Q: The target is a putative pre-16S rRNA nuclease from Bacillota: MRILGLDYGSKTIGVAVCDPFGWTAQGIETIERKEENNLVASIARLGEIIDQYKVEKIVLGLPKNMNNTEGERVEKTKQFQNRLIREFDLEVILWDERLSTMGASRALTAADMSAKKQKKVIDKMAAVFILQGYLDCH

The starting antibody Fv, numbered sequentially along each chain, is: VH: QITLKESGPTLVKPTQTLTLTCTVSGFSDPRVNDNWIRQPPGKALEWLGVIDDDDYLHYNAAFMSRLTITKDNSKNQVVLTMNNMDPVDTATYYCARSDSRRPGIYFEYWGQGTLVTVSS VL: DIQMTQSPSSLSASVGDRVTITCKASQDIIHKLAWYQQKPGKAPKLLIYDASTRYTGVPDRFSGSGYGTDFTFTISSLQPEDIATYFCQQYRSGPLTFGQGTKLEIK

Co-folded model of the target and the binder:
């Protein structure tokens, strides 16, 4: 079974996929959102990825951060979940990003990378952390 | 209900190629991983490789140079081919099946096994 | 590759005894561990998956526990039909690897 991991952001959507046996998540793409309120191109690209990898389940990160805008971001994520279910007729699991291990970020930091390079790698890997956290718990 | 059965030669000479066939009966759900596993006499089981319901393959690196796993869906068969057999390859060979709809591979269904002896 | 080490390698116990077998992984495998029973001349039979979940139809006397690298398999009250070799298997990553087994005999 192929499972897709998504990091839904205002400017980008991070995309990861696991191997068929659920061992390892790999980042495959970052979809740029040129207009935040226009999902048509993003959904079309996700459809191509879902068909290419024969995805049967989606894990969508749920951003419960500490700031007062938690309700707004959570609500937008749930709206995106509903859109994914309608478009692809797949199970879409919301995954609390705080349940993901911080180990990968710490390992990258320990790999002696500059803070600027770490940010680029972490932004690219956010979908991987979401999906790997799900795989490790299931 | 579901039955897996290994078939093929029980005696192979060194350097020859082994071909084993796993025939599956009594099963309707194609969402499975089909595995080959062997057990040398008195030793631990060794996993050889897996093929999923979409023909995705993963071989154990220790054997991958000699090993081919294929499927024939029209006959409900999974085939193991292992080249250049040696006396140390003497073992009971099993096919085993796991659920591809969940992460991880553990084996819910096993064939009865077939002993393959490699000697001159 | 992730190495699985069982102890003891063999064990003799009486009917009604509590039997404990351990399995250690060379790397963190979280809960991705299964336990099998193999009777002489037969294929293995799945008993426990995800370290502690009994497979369908497995009697309550069989249980498992552990997380990370250290795992325990227990038979709470040994029965005559439990004569077998018991072994663990990790499925955290490929290649899938097995413990060398614990041969259980009844006095």
């Amino acid at each position: 079974m192929r499972i897709l991991g998504l990091d839904y952001g205002s400017k980008t959507i991070g995309v990861a996929v696991c191997d068929p046996f659920g061992w390892t998540a790999q980042g495959i793409e970052t979809i740029e959102r040129k207009e935040e309120n226009n999902l048509v191109a993003s959904i079309a690209r996700l459809g191509e990825i879902i068909d290419q990898y024969k995805v049967e389940k989606i894990v969508l990160g749920l951003p419960k951060n500490m700031n007062n805008t938690e309700g707004e971001r959570v609500e937008k994520t749930k709206q995106f979940q509903n859109r994914l279910i309608r478009e692809f007729d797949l199970e879409v699991i919301l995954w609390d990003e705080r349940l993901s291990t911080m180990g990968a970020s710490r390992a990258l930091t320990a790999a002696d990378m500059s803070a600027k390079k770490q940010k680029k790698v972490i932004d690219k890997m956010a979908a991987v952390f979401i999906l790997q956290g799900y795989l490790d718990c299931h | 209900q579901i039955t897996l059965k290994e078939s093929g030669p029980t005696l192979v000479k060194p350097t020859q190629t082994l071909t084993l066939t796993c025939t599956v009966s009594g099963f309707s759900d194609p969402r499975v991983n089909d595995n080959w596993i062997r057990q040398p006499p008195g030793k631990a089981l060794e996993w050889l490789g897996v093929i999923d319901d979409d023909d995705y393959l993963h071989y154990n690196a220790a054997f991958m140079s000699r090993l081919t796993i294929t499927k024939d869906n029209s006959k409900n068969q999974v085939v193991l081919t292992m080249n250049n057999m040696d006396p140390v390859d003497t073992a009971t060979y099993y096919c085993a099946r796991s659920d591809s709809r969940r992460p991880g591979i553990y084996f819910e269904y096993w064939g009865q096994g077939t002993l393959v002896t490699v000697s001159s | 590759d992730i190495q699985m080490t069982q102890s003891p390698s063999s064990l003799s116990a009486s009917v009604g005894d509590r039997v404990t077998i351990t399995c250690k992984a060379s790397q963190d495998i979280i809960h991705k561990l299964a336990w099998y029973q193999q009777k002489p001349g037969k294929a293995p039979k799945l008993l426990i998956y995800d370290a502690s979940t009994r497979y369908t139809g497995v009697p309550d006397r069989f249980s498992g526990s552990g997380y990370g690298t250290d795992f325990t398999f227990t038979i709470s009250s040994l029965q005559p039909e439990d004569i077998a070799t018991y072994f663990c298997q990790q499925y955290r990553s490929g290649p899938l690897t097995f413990g060398q087994g614990t041969k259980l005999e009844i006095k």

A: All structures and binding changes here come from computer predictions, not laboratory measurements.

Q: What happens in the first round, with heavy G104R and light L96N?

A: Heavy G104 forms a backbone-to-backbone hydrogen bond with target F21, and light L96 rests against target W23. Predicted binding is weaker, so the start remains the current lead. No reliable pose emerges. Arginine may crowd the loop, or asparagine may suit the tryptophan poorly, but their effects cannot be separated.

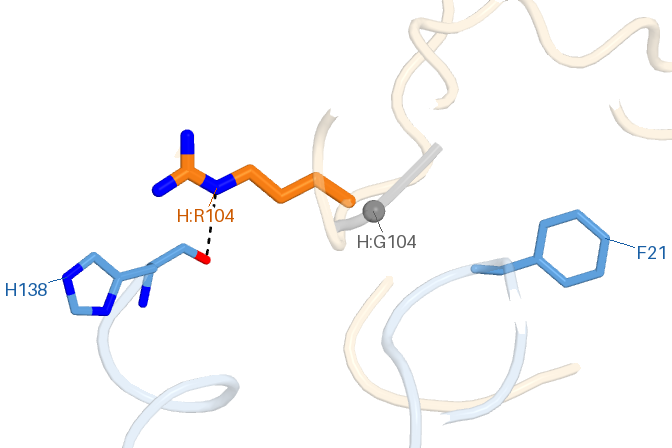
Heavy G104R is shown near target F21 and H138, with the old residue gray, the new one orange and the target's residues blue. These views use one predicted model apiece and draw its polar contacts as dashes; the text follows the consensus of the predictions, so the two can differ.

Q: What about heavy Y56R?

A: This CDR-H2 tyrosine lies against target P20 and F21. Predicted affinity is about the same, and the mutation is not kept. Arginine still touches target P20 but approaches the like charge of target R2. New contacts elsewhere, including heavy H58 with target F21, may compensate.

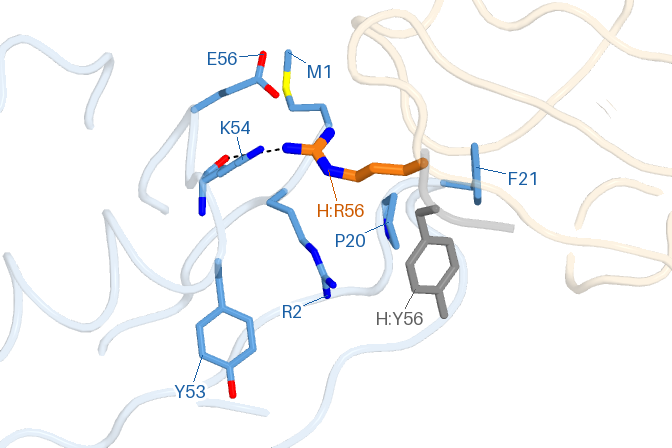
Heavy Y56R is shown with target R2, P20 and F21.

Q: And heavy S100R?

A: In CDR-H3, this serine's backbone hydrogen-bonds to that of target M1. The mutation is expected to hurt, so serine stays. The variant's placement is uncertain, though a long side chain might disturb that backbone pairing.

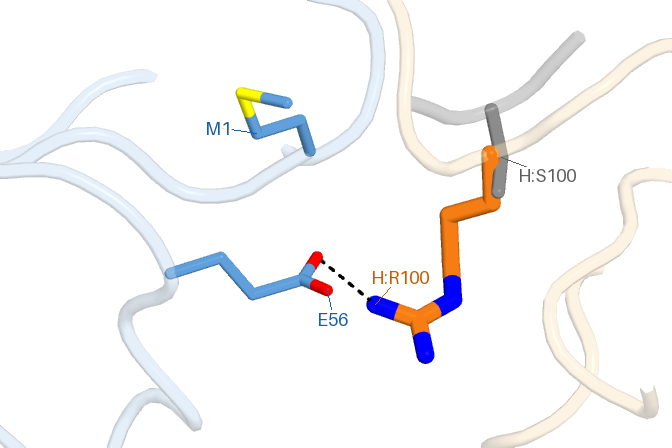
Heavy S100R is shown with target M1 and E56.

Q: How do heavy Y56M and light G94L fare together?

A: Heavy Y56 contacts target P20 and F21, while light G94, in CDR-L3, only grazes target W23. Predicted affinity falls sharply, and both are dropped. There is no dependable structure to consult, but the lost aromatic ring or the added bulk could be responsible.

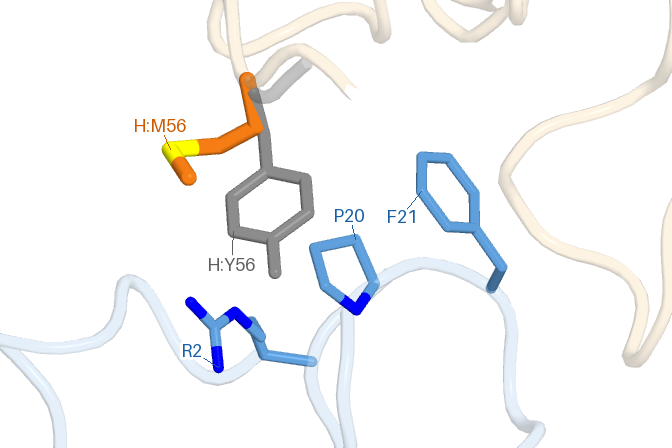
Heavy Y56M is overlaid on the earlier design's pose, near target R2, P20 and F21.

Q: What does light G94Y do alone?

A: It replaces the same glycine at the edge of target W23. Predicted binding is much weaker, and the current lead stands. The complex cannot be modelled reliably; perhaps the loop has no room for a large ring.

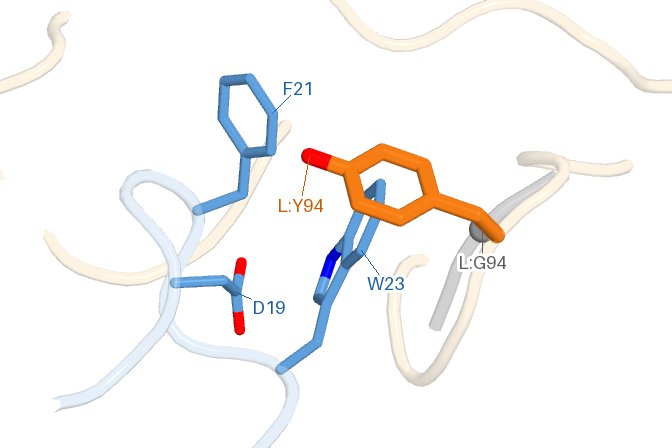
Light G94Y is overlaid on the earlier design's pose, near target D19, F21 and W23.

Q: What about heavy P103V with light R92S?

A: Heavy P103 touches target L135. Light R92 hydrogen-bonds to the backbone of target W23 and forms a salt bridge with target D136. The pair is predicted to be harmless but brings no gain, so it is set aside. Valine meets target I3 and G22, while serine merely brushes target W23. Added contacts, such as heavy W47 with target W23, may offset the lost polar bonds.

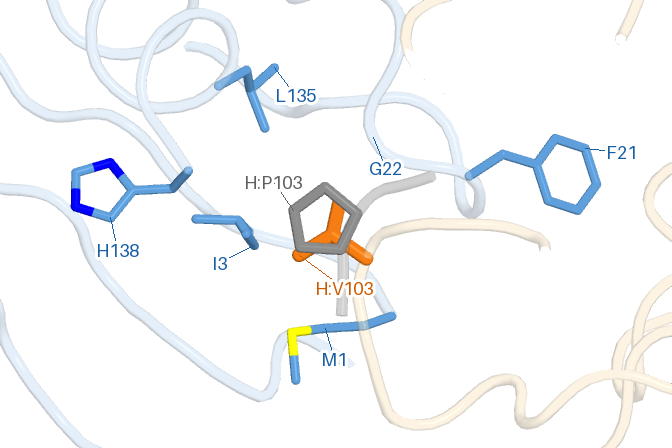
Heavy P103V is shown with target I3, G22 and L135.

Q: And light G94F?

A: Again the glycine starts with only a glancing contact to target W23. Predicted affinity is far lower, and the mutation is rejected. No trustworthy pose results. Since phenylalanine lacks tyrosine's hydroxyl, their shared bulk is the likelier problem.

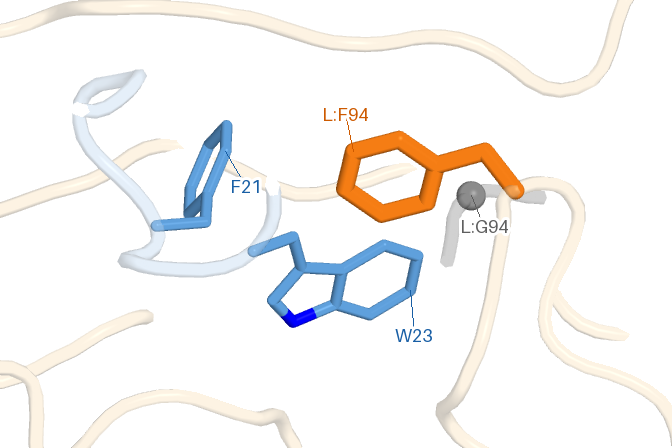
Light G94F is shown with target F21 and W23.

Q: What comes of light I30L with light G94P?

A: Light I30, in CDR-L1, leans on target D136, and light G94 hardly reaches target W23. Predicted affinity rises, making this the current lead. Leucine keeps its predecessor's contact, and proline now sits against target W23. Heavy H58 gains contact with target F21 and light K32 with target D136, though light R92 loses its salt bridge. Compact proline may fit and stiffen the loop where larger residues cannot, but neither mutation is tested alone.

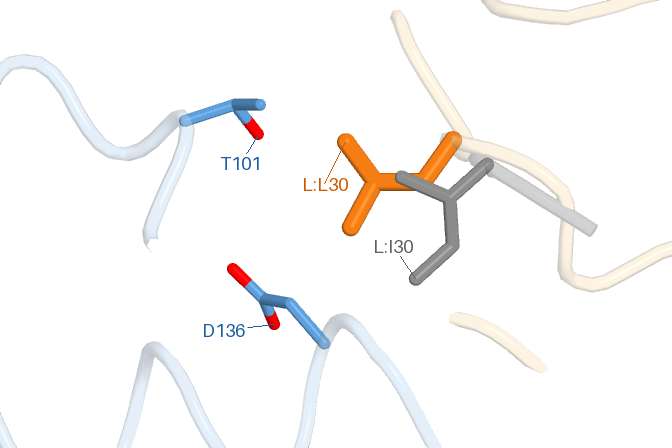
Light I30L is shown with target T101 and D136.

Q: On that background, what does light K32I do?

A: This CDR-L1 lysine hydrogen-bonds to the backbone of target L135 and H138 and touches target D136. The mutation is predicted to be very harmful, so lysine stays. Isoleucine retains only the contact with target D136. Its side chain cannot donate hydrogen bonds, which probably explains the cost.

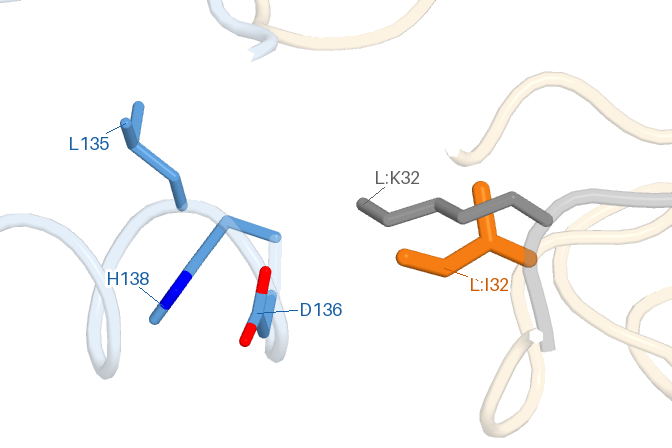
Light K32I is shown with target L135, D136 and H138.

Q: How about heavy D54Y?

A: This CDR-H2 aspartate lies against target K54 and forms a salt bridge with it. Predicted binding is stronger, and the variant becomes the current lead. Tyrosine still contacts target K54 and adds a hydrogen bond to target E56. That bond may contribute, as may removing a negative charge near the glutamate.

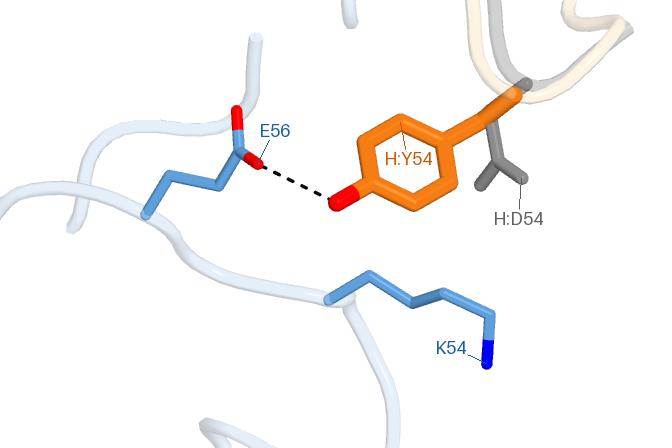
Heavy D54Y is shown with target K54 and E56.

Q: What happens in the round with heavy S28V and P30D?

A: Neither CDR-H1 residue touches the target consistently. Predicted affinity is essentially unchanged, and the pair is not carried forward. The replacements also make no lasting contact, which may be why. Heavy R31 gains a salt bridge with target E56, without evident benefit.

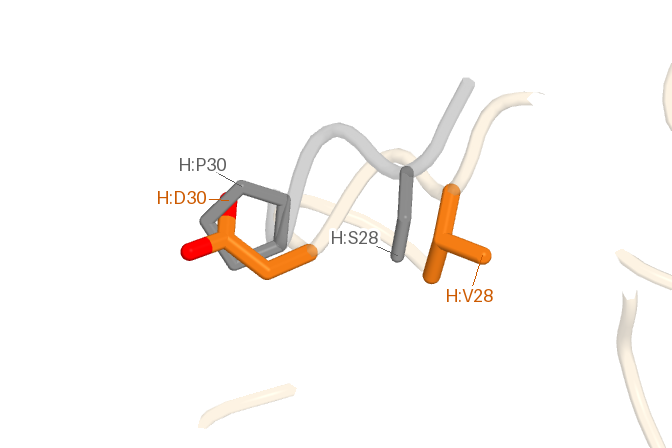
Heavy S28V and P30D are shown, with no target residue close enough to draw.

Q: And heavy V50D?

A: This CDR-H2 valine presses against target F21. Predicted affinity falls steeply, so valine is retained. The pose is unresolved, but burying a charge beside a hydrophobic ring is a likely penalty.

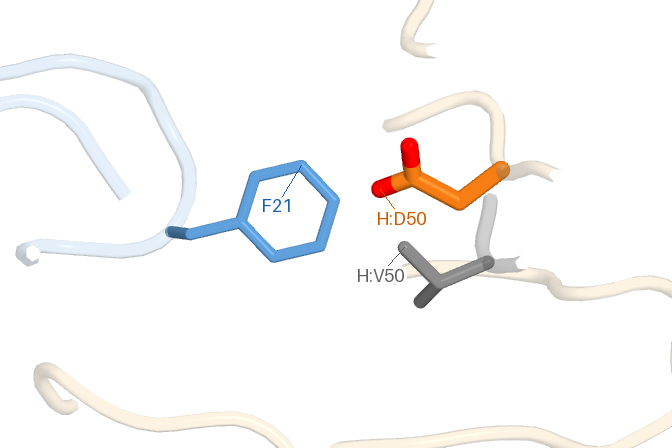
Heavy V50D is shown with target F21.

Q: What about light K32F?

A: The lysine bonds to the backbone of target L135 and H138 while resting on target D136. Predicted binding is weaker, and the current lead is unchanged. Phenylalanine touches target D136 but loses the hydrogen bonds, again suggesting that they matter. The contacts do not explain why it costs less than isoleucine.

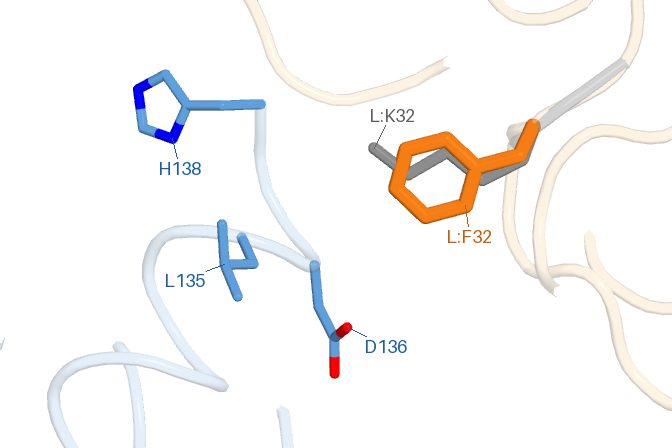
Light K32F is shown near target L135, D136 and H138, with the old binder overlaid on the new pose.

Q: What does the neighbouring light H31F do?

A: The histidine contacts target C137. The swap is predicted to be neutral and is not adopted. Phenylalanine touches both target D136 and C137, so either ring seems adequate here.

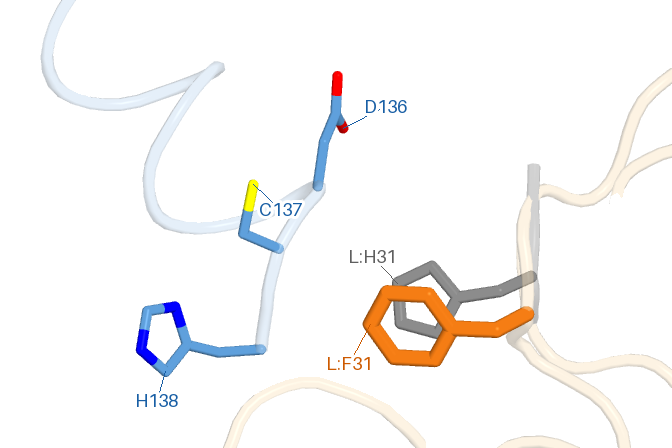
Light H31F is shown with target D136, C137 and H138.

Q: How do heavy D52S and Y54K fare?

A: Heavy D52 borders target F21, while heavy Y54 touches target K54 and hydrogen-bonds to target E56. Together the mutations are expected to help, and both enter the current lead. Serine stays against target F21, and the new lysine only skims target E56. Heavy Y56 picks up contact with target F21, heavy R101 with target M1, and light R92 bonds to the backbone of target W23.

An uncharged serine may suit the phenylalanine better, and both tyrosine and lysine avoid placing an acid near target E56. Either mutation, or both, could supply the gain.

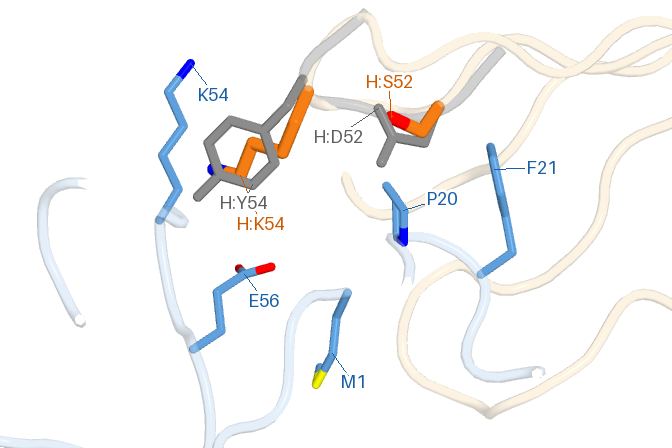
Heavy D52S and Y54K are shown with target F21, K54 and E56.

Q: What about heavy K54N with heavy G104W?

A: Heavy K54 lightly touches target E56, and heavy G104 makes its backbone hydrogen bond with target F21. Predicted binding is far weaker, so neither is kept. Neither new residue holds a stable contact, and heavy P103 loses touch with target H138. As with arginine earlier, bulk replacing the glycine may disrupt a close backbone approach, although both rounds include a second mutation.

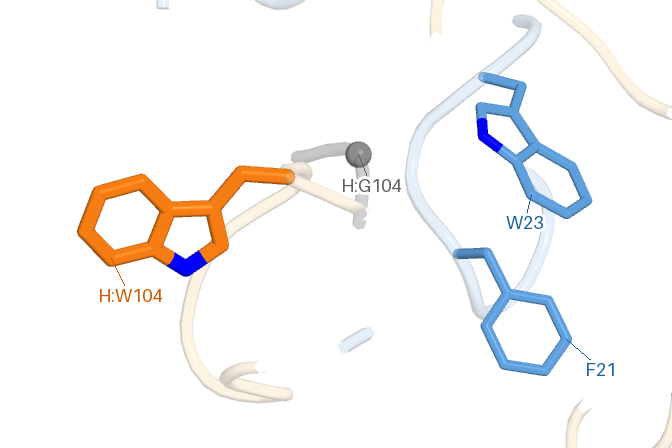
Heavy G104W is shown with target F21 and W23.

Q: Which design ranks highest overall?

A: The one carrying heavy D52S and D54K with light I30L and G94P, whose predicted affinity is far higher than the start's. Its sequence is: VH: QITLKESGPTLVKPTQTLTLTCTVSGFSDPRVNDNWIRQPPGKALEWLGVISDKDYLHYNAAFMSRLTITKDNSKNQVVLTMNNMDPVDTATYYCARSDSRRPGIYFEYWGQGTLVTVSS VL: DIQMTQSPSSLSASVGDRVTITCKASQDILHKLAWYQQKPGKAPKLLIYDASTRYTGVPDRFSGSGYGTDFTFTISSLQPEDIATYFCQQYRSPPLTFGQGTKLEIK

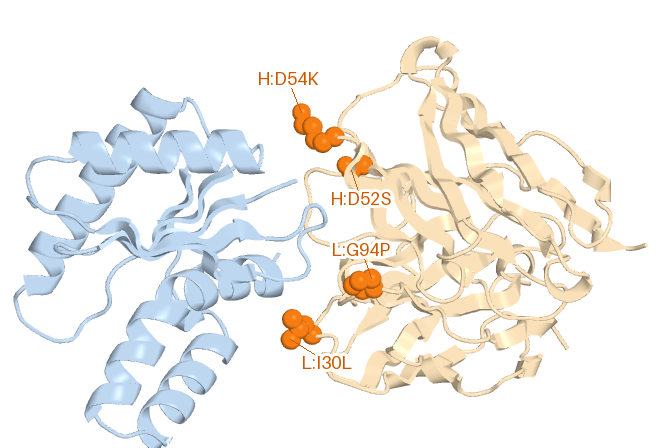
The final complex is shown with the target pale blue, the binder pale orange and side chains that differ from the start as orange spheres.

Q: What does this target want from a binder?

A: The predictions favor a close fit around target F21 and W23. Heavy N33, V50, S52 and Y56 surround the phenylalanine, heavy H58 and I105 touch both rings, and light P94 meets the tryptophan. Keep heavy position 50 hydrophobic rather than acidic, and prefer compact proline to aromatic residues at light position 94.

They also favor hydrogen bonds to the target's backbone. Heavy S100 and G104 pair with target M1 and F21 and appear best left small. Light K32 reaches target L135 and H138, and hydrophobic replacements there are expected to hurt.

Salt bridges seem less decisive. Light R92 pairs with target D136 but is replaceable alongside heavy P103V, and at heavy position 54 the predictions favor designs with tyrosine or lysine over the salt-bridging aspartate.